# Antibody variants against a Mammaliicoccus DUF771 protein

The antibody Fv covered a mostly helical surface of a DUF771 domain-containing protein from Mammaliicoccus, where aromatic and aliphatic side chains lay alongside several aspartates.

Target sequence: MQQQLNATINIPSEFILITKVEYEQLLNNHNEGKFISLKELANHLDCSPQWLKENILFNPRYKNDLKEFVHYPSSSGEKYHIHQKRAYEYFDKHSISIFDRKNK

Starting design: VH: EVQLVQSGAEVKKPGSSVKVSCKASGGKFSYNIFSWVRQAPGQGLEWMGVIKLILGFINYAQKFQGRVTITADESTSTAYMELSSLRSEDTAVYYCARVARIQFVFISWGQGTLVTVSS VL: NFMLTQPHSVSESPGKTVTISCTRSSGSIERDKVQWYQQRPGSAPTTVIYEDKNRPSGVPDRFSGSIDSSSNSASLTISGLKTEDEADYYCQSLDDSLFIFVFGGGTKLTVL

Backbone model:
């Protein structure tokens, strides 16, 4: 499981300390993938958005995993922003092993 | 929504094999979970096996272990079930179904394929 | 693993209520979620209840599911019975430890 890190970097006005190639790789790793909504993820998982929130997104058991790719709304009106590739990999990779035990 | 269309009816002799196809349309094929279920005439549903494509995970019902093979071809978006060493008791309608990725409910079913095994 | 046992047939008059049982042979019925499928003659099954009591979109609210831990069973209840409800009904659970799907034997519902 990879964690997403947020960093603030003070850079002189016209220059940065990394190459443009490294900068583009950082942007690709962070933001190049499509971000999707709660509804889009629920549709991929063949469930309702409400079910997904109640059983997965607000379940403390999965919180450490989910925070790597789910941006939860912090205020009223803010939408979920979910990294599509990481979410699909997570749910497709773990759906048999992690969610088999939800009856208990 | 994923639509499932199965191959046509087949008549087979005892001892032979049958391979039923299930073409999926809609969505990305590799994200699907497919299951095969059969139904003998006048009988109930009998689970045969499941494949989760992205993981390469396959599991078979013990009754069919050794006789059933479930495969898929991403290039044609088609899942397959092959049953070998056919007997008259294998006469049934064979269904493919798509299984929900997290709730594991059978959410879409193919139209069924009648396989008749007769001498 | 476990078996799910259903009555072979049930019958009831239009407008009445019918209940179809699904008894689990070993382990608690509460351990694994129960689905219910309807199969009309000549057609593939369709889901009428999932995860014990939830209805998919389009399924009338006269279909309901329940769990009875004391009898180790699930039940499908159809109220306000209509002739179009005449079908075979199957319960199903997933054995999550083995990832094996288990179907009940099926129940033929006749609406007289």
């Amino acid at each position: 499981m990879q964690q997403q890190l947020n960093a603030t970097i003070n850079i002189p006005s016209e220059f940065i300390l990394i190459t443009k190639v490294e900068y583009e790789q950082l942007l690709n790793n962070h933001n190049e993938g499509k971000f999707i909504s709660l509804k889009e993820l629920a549709n991929h998982l063949d469930c309702s958005p409400q079910w997904l929130k109640e059983n997965i997104l607000f379940n403390p058991r999965y919180k450490n995993d989910l925070k790597e790719f789910v941006h939860y709304p912090s205020s009223s009106g803010e939408k979920y922003h979910i990294h599509q590739k990481r979410a699909y990999e997570y749910f497709d990779k773990h759906s048999i092993s992690i969610f088999d035990r939800k009856n208990k | 929504e994923v639509q499932l269309v199965q191959s046509g009816a087949e008549v087979k002799k005892p001892g032979s094999s049958v391979k039923v196809s299930c073409k999926a349309s809609g969505g990305k094929f590799s994200y699907n979970i497919f299951s095969w279920v059969r139904q003998a005439p006048g009988q109930g549903l009998e689970w045969m096996g499941v494949i989760k494509l992205i993981l390469g995970f396959i599991n078979y019902a013990q009754k069919f272990q050794g006789r059933v093979t479930i495969t898929a071809d991403e290039s044609t978006s088609t899942a397959y079930m092959e049953l070998s060493s056919l007997r008259s008791e294998d006469t049934a309608v064979y269904y493919c179904a798509r299984v929900a990725r997290i709730q594991f409910v059978f959410i879409s079913w193919g139209q069924g394929t009648l396989v008749t095994v007769s001498s | 693993n476990f078996m799910l046992t259903q009555p072979h047939s049930v019958s009831e008059s239009p407008g009445k209520t019918v209940t179809i049982s699904c008894t689990r042979s070993s382990g608690s019925i509460e351990r694994d979620k129960v689905q219910w499928y309807q199969q009309r003659p000549g057609s593939a099954p369709t889901t009428v209840i999932y995860e014990d009591k939830n209805r998919p979109s389009g399924v009338p609210d006269r279909f309901s599911g329940s769990i009875d831990s004391s009898s180790n069973s699930a039940s499908l209840t159809i109220s306000g019975l209509k002739t179009e409800d005449e079908a075979d009904y199957y319960c199903q659970s997933l054995d999550d430890s083995l990832f094996i799907f288990v179907f009940g034997g099926g129940t033929k519902l006749t609406v007289l």

Numbering runs sequentially along each chain and follows no antibody scheme. All structures and binding outcomes were computed, and none was measured.

## 1. Light E51K + light F99I

Light Glu51 in CDR-L2 lay against target Trp51 and hydrogen-bonded to it, while light Phe99 in CDR-L3 touched target Ile96. Mutating both ranked worse than the start, which remained the running best. No reliable pose emerged. Lysine cannot accept glutamate's hydrogen bond, but either mutation could have been responsible.

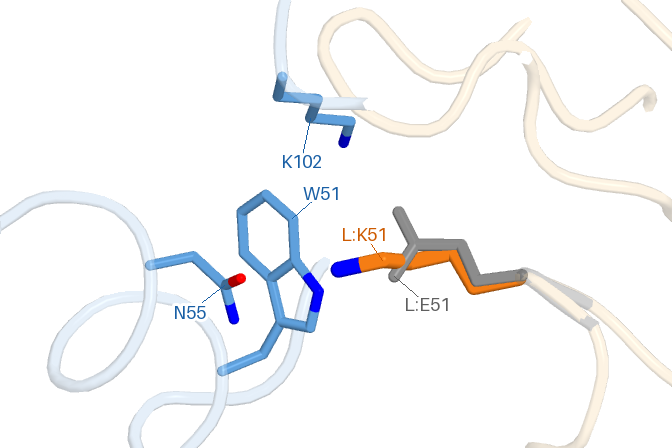
Light E51K overlaid on the earlier pose, with the old side chain gray, the new one orange, and target Trp51, Asn55 and Lys102 blue. These views use one predicted model apiece and draw its polar contacts as dashes; the discussion ignores those that don't recur across predictions.

## 2. Light D96T

Light Asp96 in CDR-L3 only grazed target Arg101. With threonine there, predicted affinity rose, and the variant became the running best. Light Thr96 rested against target Phe99 and Asp100, so it probably added packing while removing a negative charge near an aspartate.

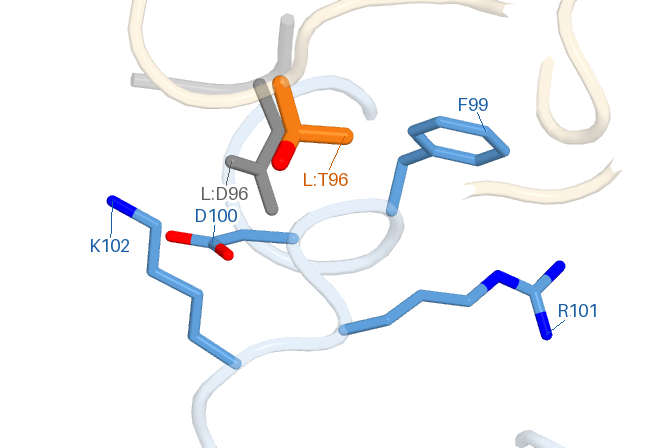
Light D96T beside target Phe99, Asp100, Arg101 and Lys102.

## 3. Heavy R101A

Heavy Arg101 in CDR-H3 lay along target His44, Leu45 and Asp46. It hydrogen-bonded to the His44 backbone and held Asp46 through its own backbone and a salt bridge. Alanine was predicted to bind far worse and was dropped. The complex could not be modelled confidently, but a methyl group plausibly offered too little to this partly polar patch.

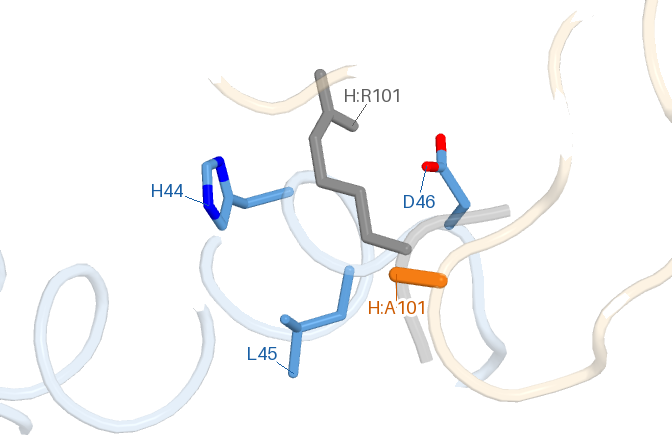
Heavy R101A overlaid on the earlier pose, near target His44, Leu45 and Asp46.

## 4. Heavy F104M + light L94Y

Heavy Phe104 in CDR-H3 covered target Ser95, Ile96 and Phe99, and light Leu94 in CDR-L3 met that same phenylalanine. The predicted effect was strongly negative, and neither mutation was kept. The pose was uncertain. Reshaping both neighbours of target Phe99 may have spoiled the fit.

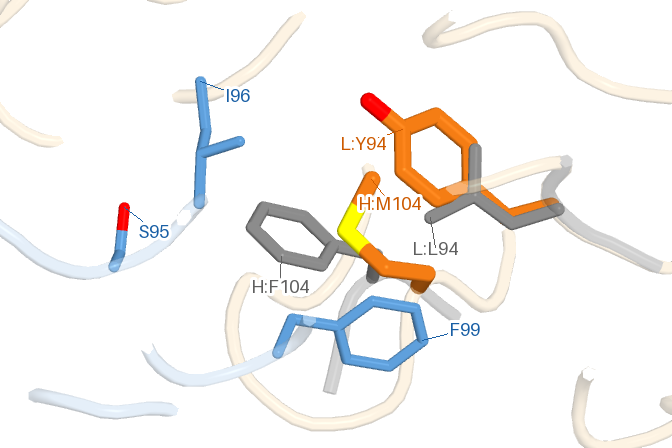
Heavy F104M + light L94Y overlaid on the earlier pose, with target Ser95, Ile96 and Phe99.

## 5. Heavy I54S

Heavy Ile54 in CDR-H2 pressed a hydrophobic side chain against target Asp92. Serine was predicted to bind better and was carried forward. It hydrogen-bonded to that aspartate, probably suiting the carboxylate better. Heavy Lys52 also traded its hydrogen bond with target Ser95 for a salt bridge to Asp92, and light Thr96 gained a hydrogen bond to target Asp100.

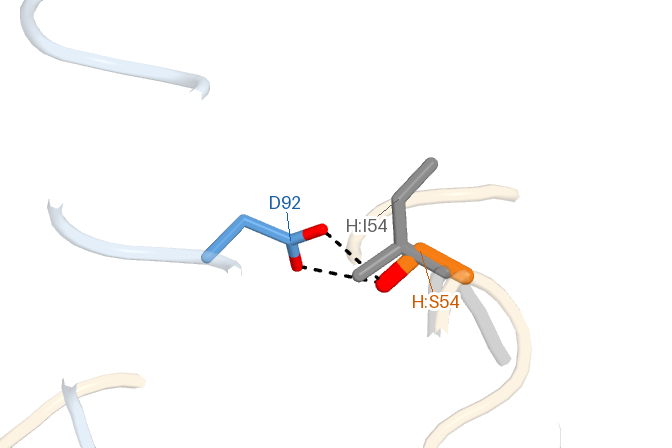
Heavy I54S beside target Asp92.

## 6. Heavy K52R + heavy F104M

Heavy Lys52 in CDR-H2 held both the backbone and carboxylate of target Asp92, while heavy Phe104 covered target Ser95, Ile96 and Phe99. This pair ranked worse and was set aside. Arginine bonded to target Ser95 instead, and methionine reached only target Phe99. Either loss could explain the result.

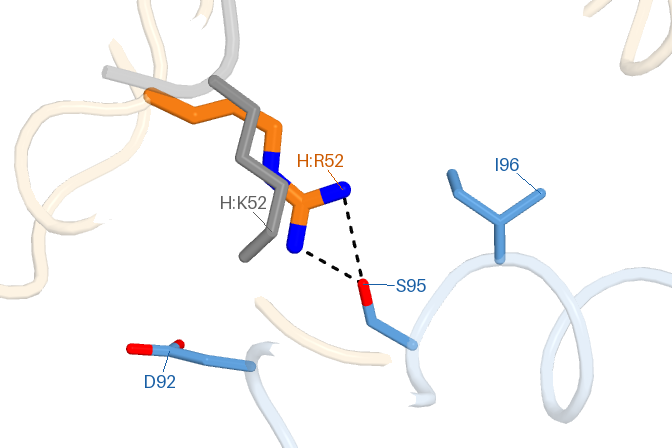
Heavy K52R with target Asp92, Ser95 and Ile96.

## 7. Heavy S54E + light F99E

Heavy Ser54 hydrogen-bonded to target Asp92, and light Phe99 touched target Ile96. Predicted affinity fell with the glutamates, so the running best stood. Light Glu99 still met Ile96, but heavy Glu54 hardly reached Asp92, and heavy Lys52 lost its bonds there. Although heavy Arg101 gained a salt bridge to that aspartate, the added negative charge probably suited this acidic surface poorly.

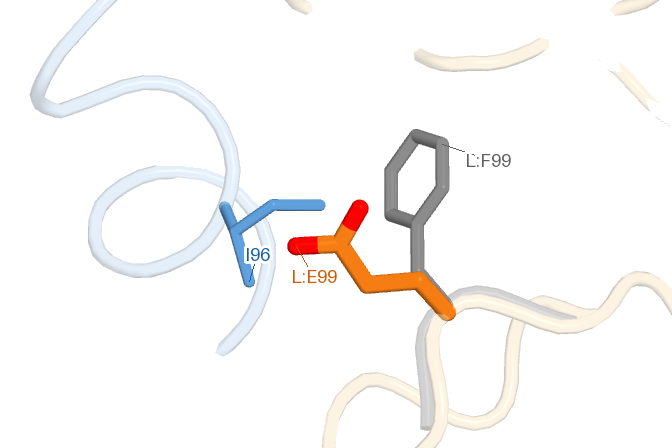
Light F99E near target Ile96, with the earlier binder overlaid on the new pose.

## 8. Heavy L55Y

Heavy Leu55 in CDR-H2 skimmed target Asp92 and Lys93. Tyrosine was predicted to be tolerated, ranking about the same, and was not retained. It packed against both residues, but light Thr96 lost its hydrogen bond to target Asp100, perhaps offsetting the gain.

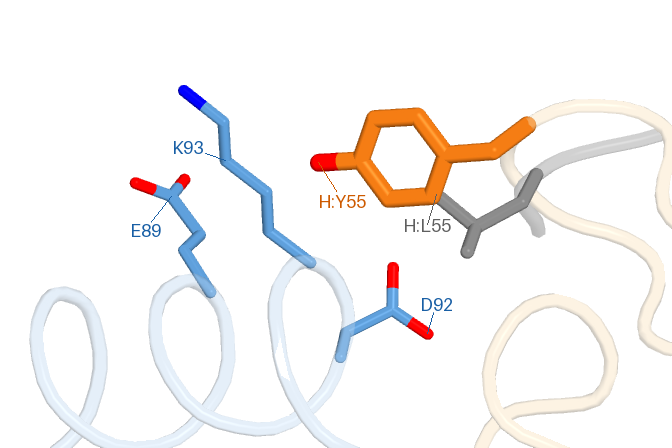
Heavy L55Y near target Glu89, Asp92 and Lys93.

## 9. Heavy R101Q

Heavy Arg101 still contacted target His44 and Leu45 and formed a salt bridge with Asp46. Glutamine left predicted affinity essentially unchanged, and arginine stayed. The hydrogen bonds to the His44 backbone and to Asp46 survived, as did packing against Leu45, suggesting that the positive charge was dispensable.

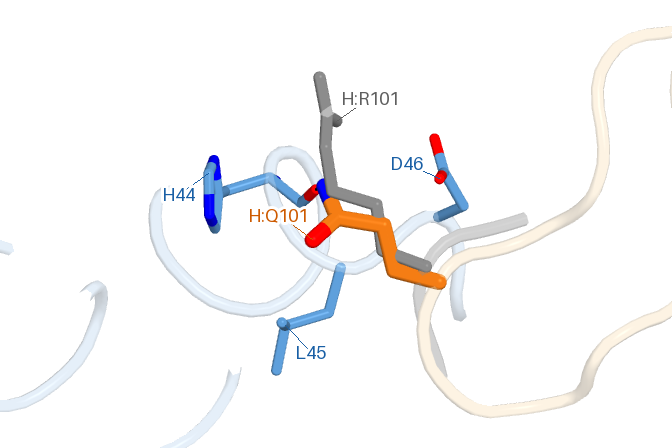
Heavy R101Q with target His44, Leu45 and Asp46.

## 10. Heavy K28T + light D32N

Heavy Lys28 in CDR-H1 had no lasting target contact, and light Asp32 in CDR-L1 only brushed target Asn103. Together the mutations were predicted to be advantageous, and both joined the running best. Neither new residue engaged the target consistently. Heavy Ile102 gained packing against target Ile98, but the contacts gave no clear explanation.

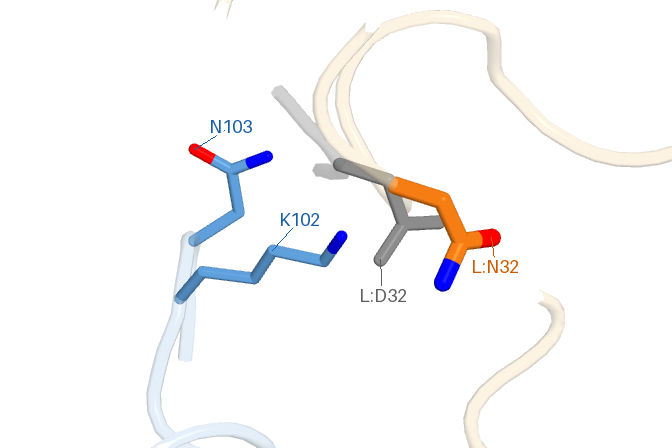
Light D32N near target Lys102 and Asn103.

## 11. Heavy I102P

Heavy Ile102 in CDR-H3 nestled among target Leu45, Cys47, Trp51, Ser95 and Ile98. Proline ranked far worse and was discarded. No dependable pose was found. Proline restricts the backbone and lacks an amide hydrogen, so it probably disturbed the loop as well as the hydrophobic packing.

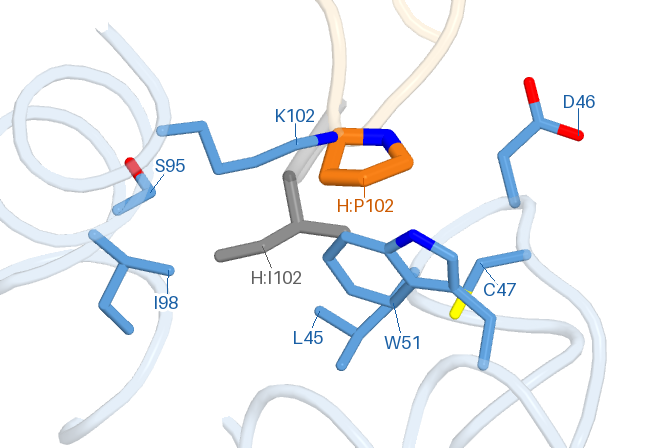
Heavy I102P among target Leu45, Cys47, Trp51, Ser95 and Ile98.

## 12. Heavy A100S

Heavy Ala100 in CDR-H3 sat against target Asp46. The predicted effect of serine was neutral, so alanine remained. Serine made the same contact, and its hydroxyl apparently added nothing useful.

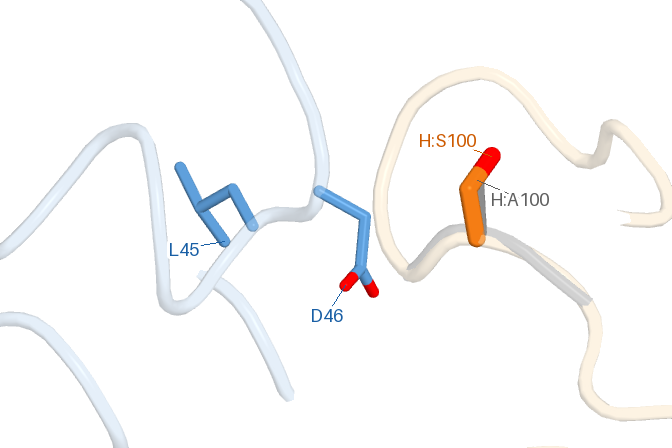
Heavy A100S beside target Leu45 and Asp46.

## 13. Heavy R101S + light F99R

Heavy Arg101 spanned target His44 to Asp46, while light Phe99 leaned on target Ile96. The variant was predicted to bind worse and was not kept. Serine hydrogen-bonded to Asp46 and touched Leu45 but lost His44, and light Arg99 still reached Ile96. Heavy Lys52 also loosened its hold on target Asp92. Losing His44, placing a charge beside Ile96, or both may have mattered.

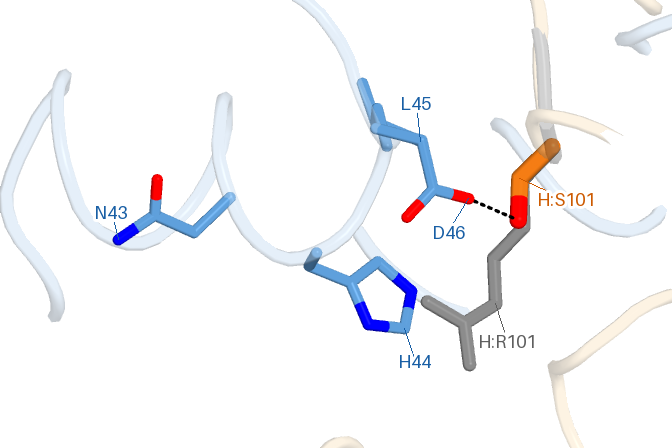
Heavy R101S with target Asn43, His44, Leu45 and Asp46.

## 14. Heavy V105Y

Heavy Val105 in CDR-H3 made no persistent contact with the target. Tyrosine ranked better and entered the running best. It only grazed target Asp46, too little to explain the improvement.

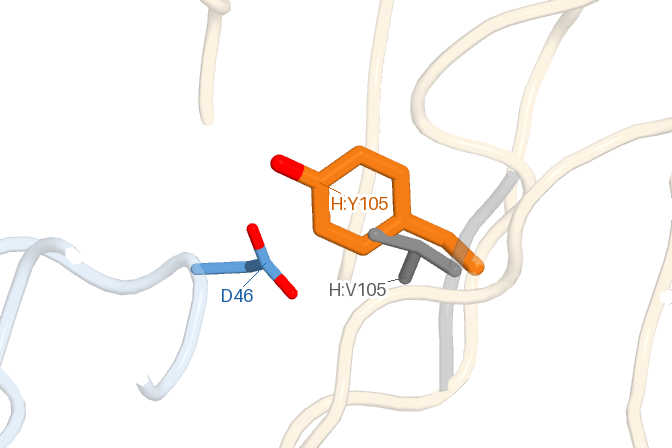
Heavy V105Y near target Asp46.

## 15. Heavy F104N + heavy Y105F

Heavy Phe104 lay over target Ser95, Ile96 and Phe99, with heavy Tyr105 just reaching target Asp46. Changing both was predicted to be damaging, and the running best held. Asparagine merely brushed target Ser95 and Asp100, and heavy Phe105 found no stable partner. The pose shifted, rearranging the contacts of heavy Ile102. Lost aromatic packing was a likely cause, though the missing hydroxyl could also have contributed.

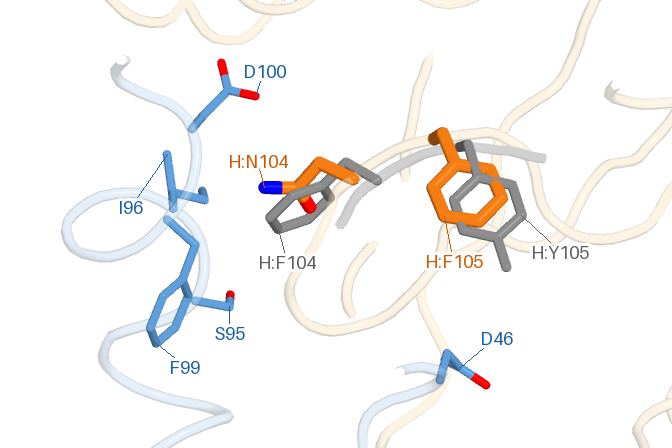
Heavy F104N + heavy Y105F with target Asp46, Ser95, Ile96, Phe99 and Asp100.

## 16. Heavy Y31N

Heavy Tyr31 in CDR-H1 bridged target His44, Tyr88 and Asp92. Predicted affinity fell with asparagine, so tyrosine stayed. The smaller residue touched only His44, and heavy Lys52 lost its hydrogen bond to the target Asp92 backbone. The ring probably supplied the reach to span this patch.

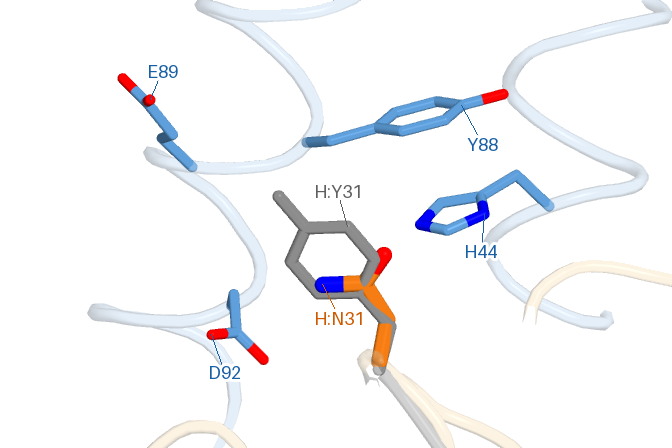
Heavy Y31N with target His44, Tyr88, Glu89 and Asp92.

## The overall best and what the predictions favored

Variant 14 was the overall best and ranked far better than the start. It carried heavy K28T + I54S + V105Y and light D32N + D96T.

Final design: VH: EVQLVQSGAEVKKPGSSVKVSCKASGGTFSYNIFSWVRQAPGQGLEWMGVIKLSLGFINYAQKFQGRVTITADESTSTAYMELSSLRSEDTAVYYCARVARIQFYFISWGQGTLVTVSS VL: NFMLTQPHSVSESPGKTVTISCTRSSGSIERNKVQWYQQRPGSAPTTVIYEDKNRPSGVPDRFSGSIDSSSNSASLTISGLKTEDEADYYCQSLDTSLFIFVFGGGTKLTVL

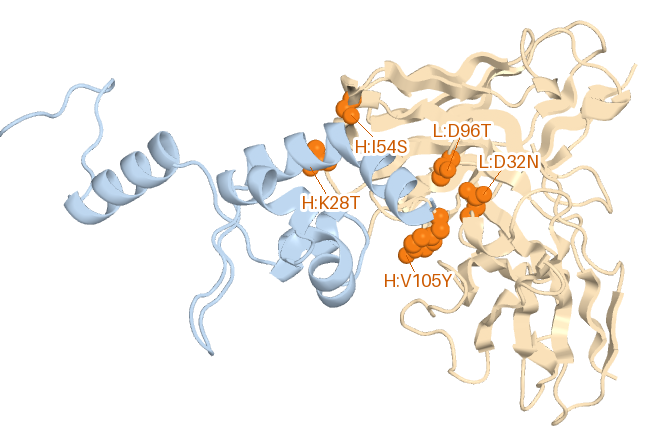
The final complex, with the target pale blue, the binder pale orange and side chains that differ from the start as orange spheres.

CDR-H3 carried much of the modelled interface. The predictions favored a branched hydrophobic residue at heavy 102, among target Leu45, Trp51 and Ile98. They appeared to favor an aromatic at heavy 104 too, although it was only changed in pairs. At heavy 101, a long polar side chain sufficed, charged or not. Tyrosine was preferred to asparagine at heavy 31 and, for unclear reasons, to valine at heavy 105.

Around that core, the predictions favored polar partners for the target's aspartates: heavy Ser54 alongside heavy Lys52 at Asp92, and light Thr96 at Asp100. They argued against proline at heavy 102, alanine at heavy 101 and acidic side chains beside target Asp92 or Asp100. Paired mutations also suggested caution in replacing light Glu51, Leu94 or Phe99.